Side-chain changes in a minibinder against a Paraburkholderia putative acetyltransferase

The target is a putative acetyltransferase from Paraburkholderia.

Target sequence: MSIRPLHPDDAAQLHALRSCPGVMRQNPMRPYPTLQQTQGWLAKLAAPSMAIAALVGDTLVGAADLHPGALRRAHSGWLGISVHDDWQGKGVGTRLMAELIDAADNWYGLRRLELNVFADNHRAIALYHKFGFSHEATLRGAVLRDGMLIDSVFMGRLRAPMGHLQAEIEAAV

Starting minibinder sequence: GPELNLFILLDFEKTPEEKLAIAREMARALDAGEFDIEFSEDLTKAELRQMLAYIAEERQHEIENR

Structure prediction before any mutation:
Amino acid sequence: MSIRPLHPDDAAQLHALRSCPGVMRQNPMRPYPTLQQTQGWLAKLAAPSMAIAALVGDTLVGAADLHPGALRRAHSGWLGISVHDDWQGKGVGTRLMAELIDAADNWYGLRRLELNVFADNHRAIALYHKFGFSHEATLRGAVLRDGMLIDSVFMGRLRAPMGHLQAEIEAAV
Amino acid sequence: GPELNLFILLDFEKTPEEKLAIAREMARALDAGEFDIEFSEDLTKAELRQMLAYIAEERQHEIENR
Repeated sequence: MSIRPLHPDDAAQLHALRSCPGVMRQNPMRPYPTLQQTQGWLAKLAAPSMAIAALVGDTLVGAADLHPGALRRAHSGWLGISVHDDWQGKGVGTRLMAELIDAADNWYGLRRLELNVFADNHRAIALYHKFGFSHEATLRGAVLRDGMLIDSVFMGRLRAPMGHLQAEIEAAV
Repeated sequence: GPELNLFILLDFEKTPEEKLAIAREMARALDAGEFDIEFSEDLTKAELRQMLAYIAEERQHEIENR
């Protein structure tokens, strides 16, 4: 399994991934996503936002994206992650999350990461807990899915200041 | 009453103006007590309110600088 930036030429495979029934059930997107919607999404990606692809051979098996905040939210970032239905439970989500966390912590210098996840997406919630996210709020009935109102969970990950800066702050006290 | 749906703010097909209007409406509705939210120990209503205000500020800045 290899990791690389998402590219506009990935639109067809990303569209197929987003059209997986399991992916669609865990995403607030409308039913019947179109290739044109995915092409548009890829065309709008710009710095400081980033997106990565997980591949097995030439097959796109997962994708993830990171969206840093600005101004008084410049220390924060919002993220999303999707794994192809046929590749669930095979470490793809873990690998993608590890790459995003490394980028966020060590290249962007972000101190807070945020996400929303449907309350019944137990696999994703377990993955997020593994990487240090904790539950911050449940938004009851936040999303309509298949005729039912679904709860949304807001999770956050907050890390301490960078090591040498933290040591300098503590020494000055 | 309105639904608090932070996924709407992540919709890349919305314009900055649309996102700003949504963030402001969510903030108004939160202030008015119109959402059904169960907070953990790690987030307060005041903190969520401030997050919405900062998201609106980001969108306003984007509008002013294009």

All structures and binding outcomes described here are computed predictions, not measurements.

The first variant carries Tyr54→Asp, in the binder's third helix, and is predicted to bind more tightly than the start. The tyrosine rests against target Arg72 and Arg73. Aspartate keeps both contacts and adds a salt bridge to Arg72, so a negative charge beside two arginines probably explains the gain. This variant becomes the working design.

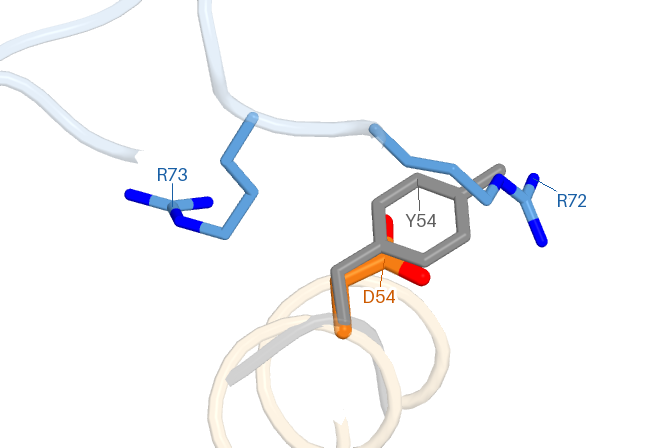
Tyr54→Asp beside target Arg72 and Arg73, with the old side chain in gray, the new one in orange and target residues in blue. Dashes in these pictures mark polar contacts in a single prediction; some don't hold up in repeat predictions, and the text doesn't count them.

Two loop changes, Asp36→Gln and Ser40→His, are together expected to reduce affinity. Gln36 keeps the backbone hydrogen bond with target Arg140 but no longer packs against it. Ser40 hydrogen-bonds to the backbone of target His135 and Glu136; histidine trades these bonds for one to His135 and contact with Ala137, while the main-chain pairing with Glu136 survives. Either loss could be responsible, and neither change is kept.

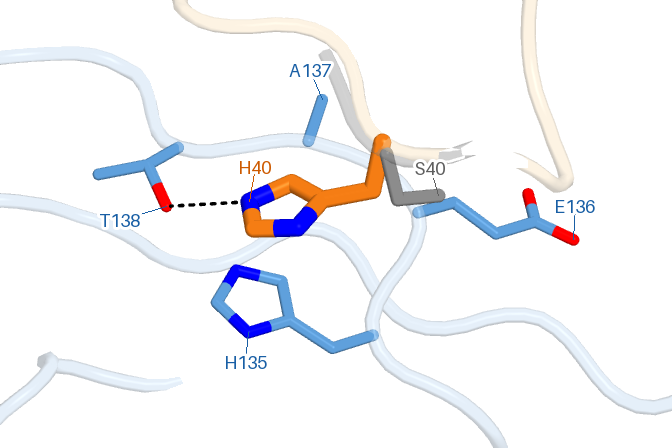
Ser40→His with target His135, Glu136, Ala137 and Thr138.

With Leu10→Tyr in the first helix and Phe12→Pro in the following loop, the design is expected to be a much stronger binder. Tyr10 retains leucine's contact with target Trp78, reaches His67 and hydrogen-bonds to Arg73, as suits an aromatic ring with a polar tip. Phe12 lies against target Trp41 and His67, with a backbone hydrogen bond to Lys44, whereas proline nestles against Trp41, Lys44 and Leu45 and may stiffen the loop. Other contacts shift too, including a new bond from the backbone of binder Leu6 to target Asn116. The credit cannot be divided, and both changes join the working design.

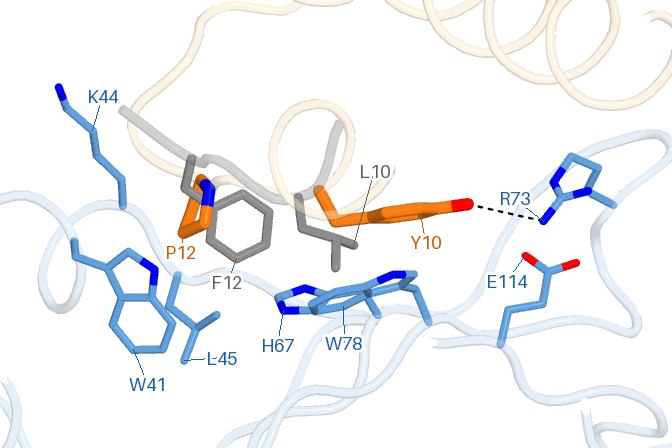
Leu10→Tyr and Phe12→Pro among target Trp41, Lys44, Leu45, His67, Arg73 and Trp78.

The combination of Phe7→Gly, Glu13→Met and Glu58→His is predicted to be beneficial. In the loop, Met13 keeps glutamate's contacts with target Gly40 and Trp41 and adds Lys44. In the first helix, Gly7 gives up the ring's packing against target Pro28 and Trp78. In the third, His58 touches only target Ala70, losing a hydrogen bond to that residue's backbone, contact with Gly69 and a salt bridge to Arg73. With so much lost, the contacts do not readily explain the gain. All three changes are carried forward.

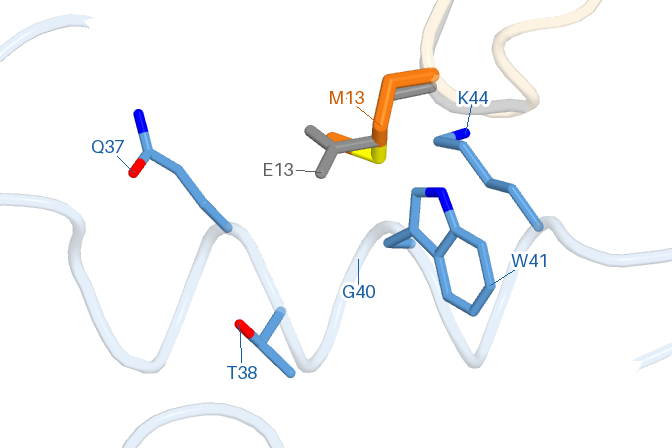
Glu13→Met near target Gln37, Gly40, Trp41 and Lys44.

Next come Tyr10→Met, Glu38→Phe and Phe39→Asn, and this variant is predicted to bind far more weakly. It cannot be placed reliably on the target, so only the old contacts offer clues. Tyr10 lies against target His67 and Trp78, while in the binder's strand Glu38 forms a salt bridge with target Arg140 and Phe39 covers Ala137. Losing either ring or the charge could be costly. The working design stays as it is.

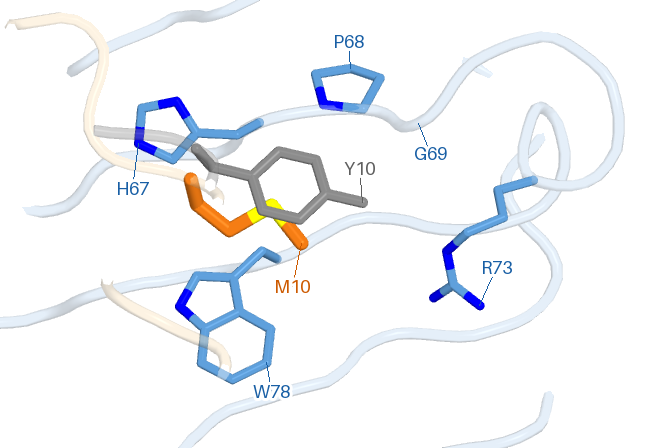
Tyr10→Met, laid onto the earlier design's pose, with target His67, Arg73 and Trp78.

A variant combining Asp11→Val, Met13→His and Asp54→Trp is far inferior by the score and is set aside. Its position on the target is uncertain. In the working design, loop residue Asp11 only grazes target Trp41, Met13 meets Gly40, Trp41 and Lys44, and Asp54 sits by Arg72 and Arg73. Replacing an acid with a bulky ring beside those arginines is a plausible cause, though not an isolated one.

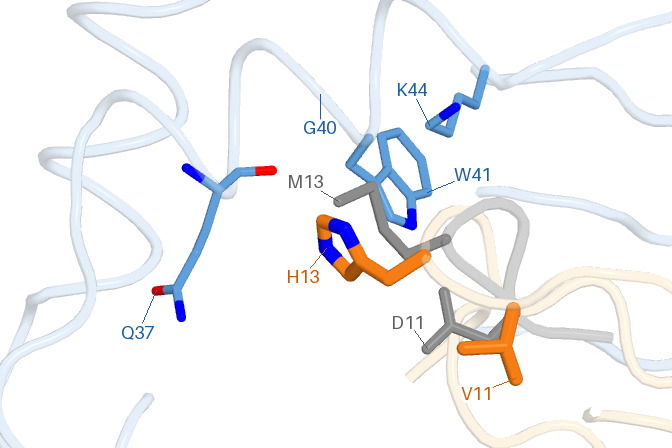
Asp11→Val and Met13→His, superimposed on the earlier design's pose, near target Gln37, Gly40, Trp41 and Lys44.

On its own, Asn5→Asp is predicted to be neutral. Either side chain at this loop position merely brushes target Pro28 and Asn116, so the new charge appears to have little to interact with. The working design keeps asparagine.

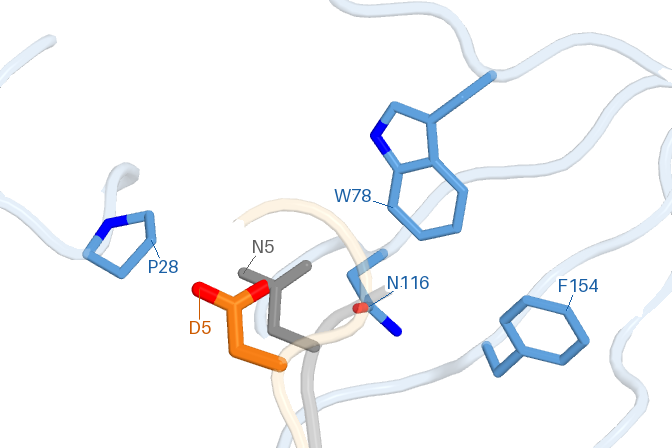
Asn5→Asp with target Pro28, Trp78, Asn116 and Phe154.

Making Pro12→Arg, Met13→Glu and Glu38→Tyr together is expected to reduce affinity sharply. No dependable model of the complex emerges. The variant removes the proline that fits against target Trp41, Lys44, Leu45 and His67, the methionine beside it, and an acid that pairs with target Arg140. Their separate costs cannot be read from this variant, and none of the changes is retained.

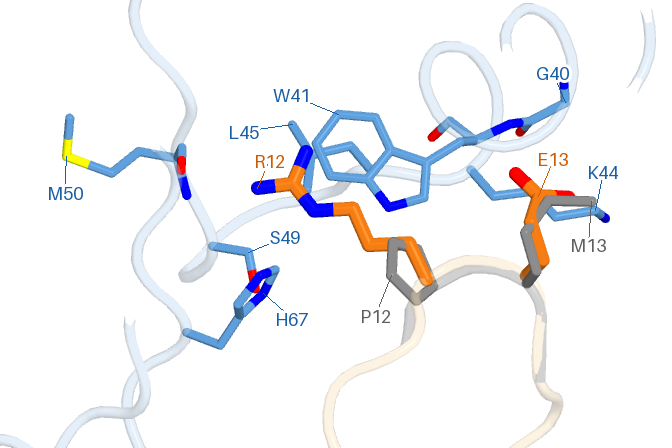
Pro12→Arg and Met13→Glu, laid onto the earlier design's pose, among target Gly40, Trp41, Lys44, Leu45 and His67.

Leu6→Arg in the first helix, paired with Leu48→Phe in the third, gives what is expected to be a much weaker binder. Leu6 lies against the rings of target Trp78 and Phe154. Arginine still touches both and gains a salt bridge to Glu114, but it comes close to the like charge of Arg73, and the backbone hydrogen bond to Asn116 disappears. A positive charge seems poorly suited here, despite the salt bridge. Binder position 48 has no lasting target contact in either form, although an effect on the fold is possible. Both changes are dropped.

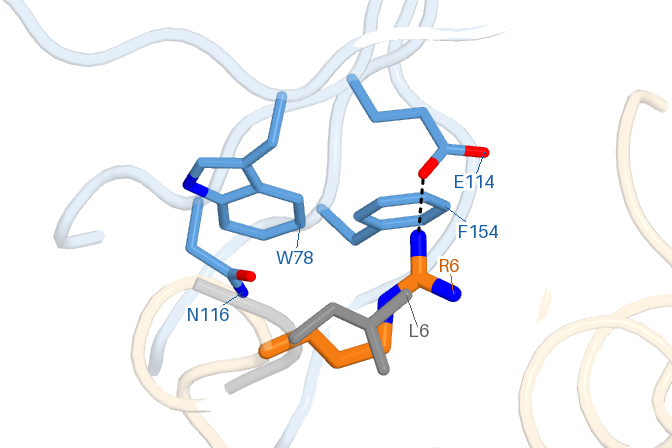
Leu6→Arg beside target Trp78, Glu114, Asn116 and Phe154.

The loop changes Asn5→Thr and Asp42→Asn leave predicted affinity about the same. Thr5, like asparagine, only skims the target. Asn42 turns aspartate's glancing contacts into a hydrogen bond to the backbone of target His135 and packing against Glu136. Extra contacts in a model do not always bring a benefit, and the working design is unchanged.

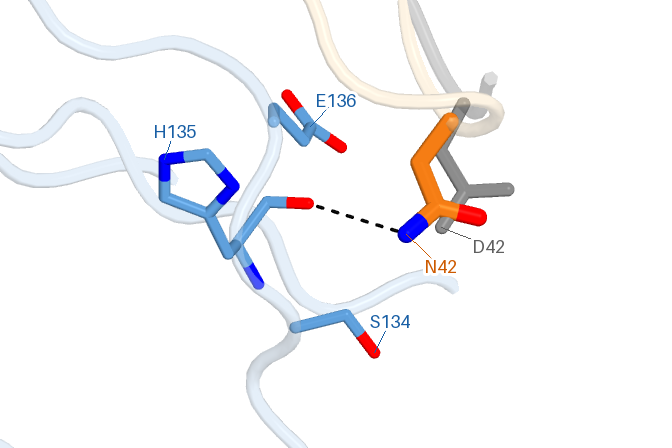
Asp42→Asn with target Ser134, His135 and Glu136.

With Met13→Glu and Glu25→Asp, the binder is predicted to bind about as tightly as before, and neither change is adopted. Glu13 stays against target Gly40 and Trp41, exchanging the Lys44 contact for a hydrogen bond to the Trp41 backbone. Position 25, in the binder's second helix, does not steadily touch the target. This suggests that methionine is dispensable, and that the earlier setback involving Met13→Glu owes more to Pro12→Arg or Glu38→Tyr.

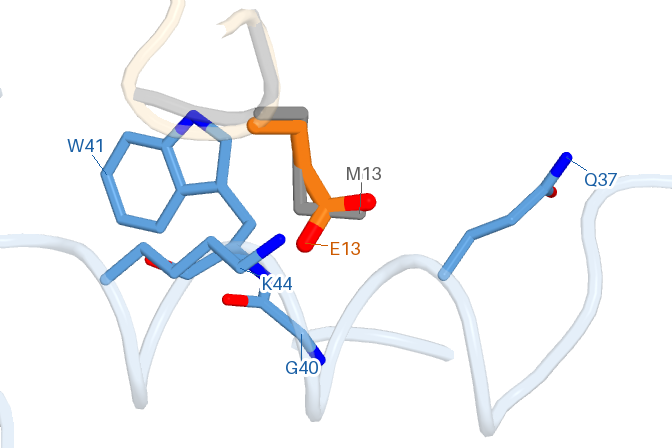
Met13→Glu near target Gln37, Gly40, Trp41 and Lys44.

Together, Asp36→Tyr and Asp54→Gln are predicted to be strongly deleterious. The variant has no trustworthy placement and is discarded. In the working design, Asp36 forms a salt bridge with target Arg140, and Asp54 lies against Arg72 and Arg73. Each change removes a negative charge next to arginine, which may weaken two separate parts of the interface at once.

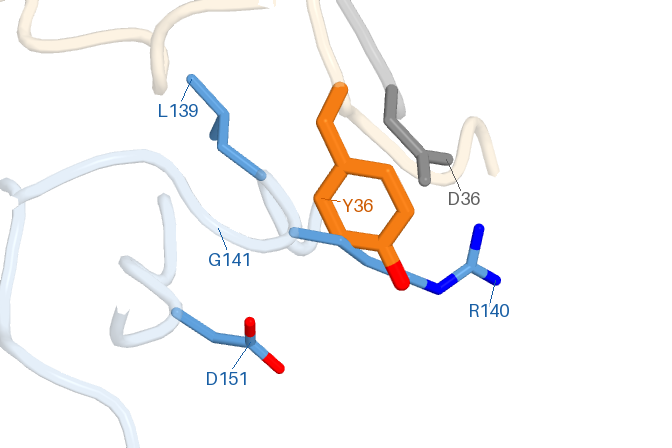
Asp36→Tyr, overlaid on the earlier design's pose, with target Leu139, Arg140, Gly141 and Asp151.

Met13→Tyr is neither superior nor inferior by the score, so methionine stays. Tyrosine keeps the contacts with target Gly40 and Trp41 and reaches Gln37 in place of Lys44. Elsewhere, the salt bridge between binder Asp36 and target Arg140 is lost. Position 13 appears to accept quite different side chains.

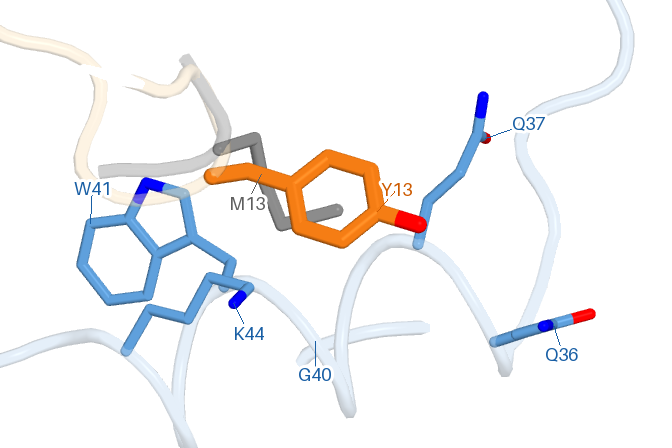
Met13→Tyr beside target Gln36, Gln37, Gly40, Trp41 and Lys44.

The change Ser40→Thr is expected to have little effect on affinity. Threonine also carries a hydroxyl and reproduces serine's hydrogen bonds to the backbone of target His135 and Glu136, which probably explains the tolerance. Binder Asn5 gains contact with target Pro28, while binder Asp36 again loses its salt bridge without an evident net cost. Serine is retained.

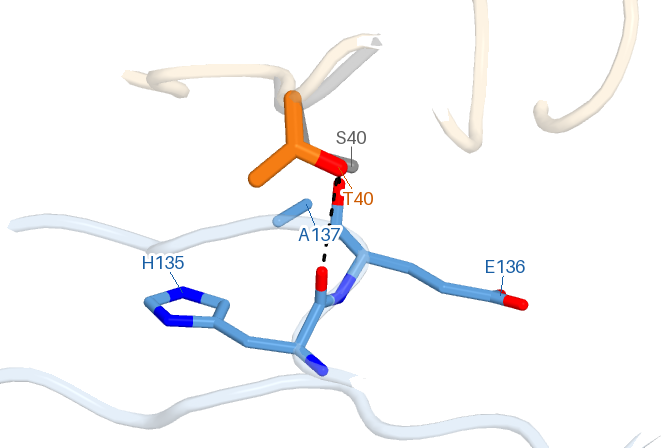
Ser40→Thr with target His135, Glu136 and Ala137.

Near the binder's amino terminus, Glu3→Asn is predicted to be neutral. Glutamate makes only faint contact with target Pro28, Ala142 and Val143, and asparagine with the latter two. This loop position seems to contribute little, and the change is not taken up.

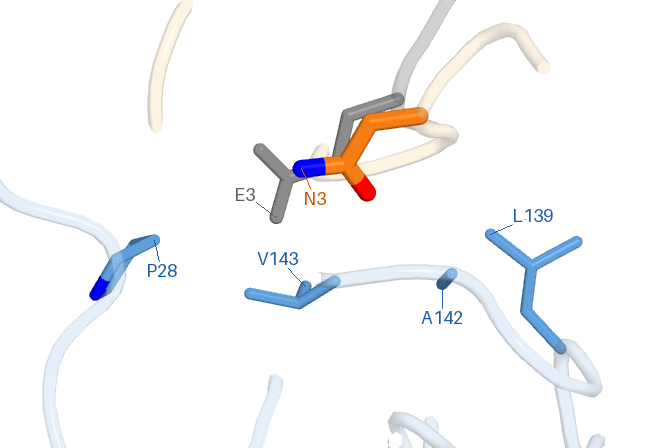
Glu3→Asn near target Pro28, Leu139, Ala142 and Val143.

A variant with only Leu6→Gly is predicted to bind far more weakly. No convincing bound arrangement is found. Glycine has no side chain to cover target Trp78 and Phe154, and it may also loosen the binder's first helix. The single change shows that the prediction depends heavily on Leu6, which stays.

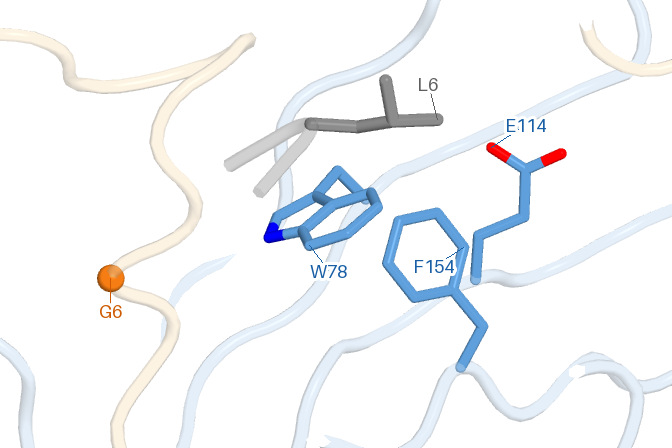
Leu6→Gly, laid onto the earlier design's pose, with target Trp78, Glu114 and Phe154.

Pro12→Gln, also made alone, is expected to reduce affinity greatly. The complex can no longer be modelled with confidence. Proline's compact ring fits against target Trp41, Lys44, Leu45 and His67 while restricting the binder's backbone, and a flexible, polar glutamine probably serves neither role as well. The working design keeps proline.

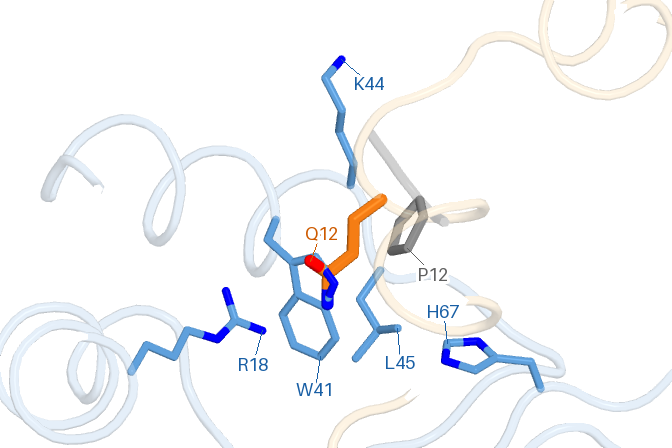
Pro12→Gln, superimposed on the earlier design's pose, among target Trp41, Lys44, Leu45 and His67.

Combining Phe39→Asn in the strand with Asp42→Pro and Leu43→Phe in the following loop gives a variant far inferior by the score. Its binding geometry is unresolved. Beforehand, Phe39 contacts target Ala137, Leu43 contacts Glu136, and Asp42 lightly touches Ser134 through Glu136. Lost packing or a distorted loop could disturb the neighboring backbone pairing. Phe39→Asn appears in two strongly disfavored variants, but never alone, so its role remains uncertain. These changes are not kept.

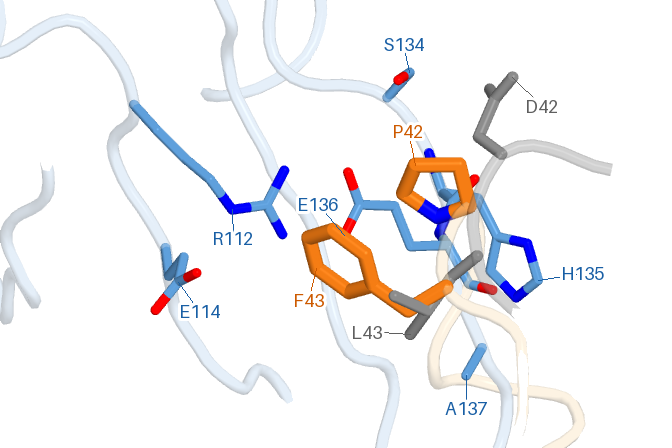
Asp42→Pro and Leu43→Phe, overlaid on the earlier design's pose, near target Arg112, Glu114 and Ser134 through Ala137.

The best design overall is the working design carrying Phe7→Gly, Leu10→Tyr, Phe12→Pro, Glu13→Met, Tyr54→Asp and Glu58→His. It is predicted to bind far more tightly than the start, and its interface is modelled with confidence.

Final sequence: GPELNLGILYDPMKTPEEKLAIAREMARALDAGEFDIEFSEDLTKAELRQMLADIAEHRQHEIENR

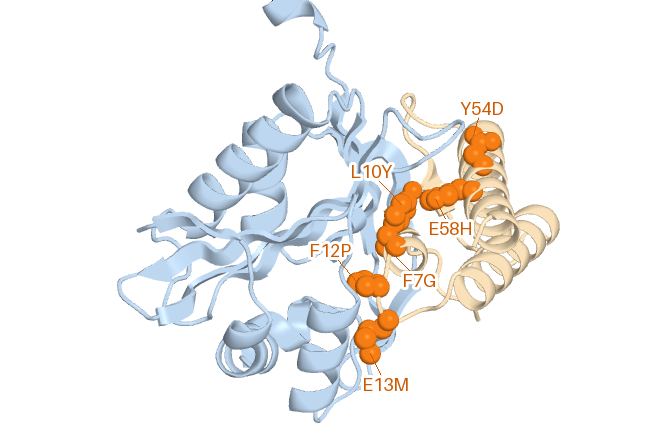
The whole final complex, with the target in pale blue, the binder in pale orange and side chains that differ from the start as orange spheres.

Against this target, the predictions favor close nonpolar packing from the binder's first helix and the loop after it. The clearest requirements are leucine at position 6, against target Trp78 and Phe154, and proline at position 12, against Trp41, Lys44, Leu45 and His67. Tyrosine at position 10, on target His67 and Trp78, also belongs to the favored set, although its contribution is never isolated.

They also favor a binder strand and flanking loops that pair with the backbone of target Glu136, Thr138 and Arg140. Here binder position 40 suits a small hydroxyl side chain, serine or threonine. Combined changes suggest keeping Phe39 and the acids at positions 36 and 38 near target Arg140, though the salt bridge from position 36 seems expendable. On the third helix, aspartate at position 54 is preferred to tyrosine beside target Arg72 and Arg73, even though in the final model it is binder Glu57 that forms the salt bridge to Arg72.

Binder positions 3, 5 and 13 tolerate several substitutions with no predicted gain. The predictions argue against glycine, and probably arginine, at position 6, against giving up the proline at position 12, and against sets of changes that strip away the acids at positions 36, 38 or 54, which face the target's arginines.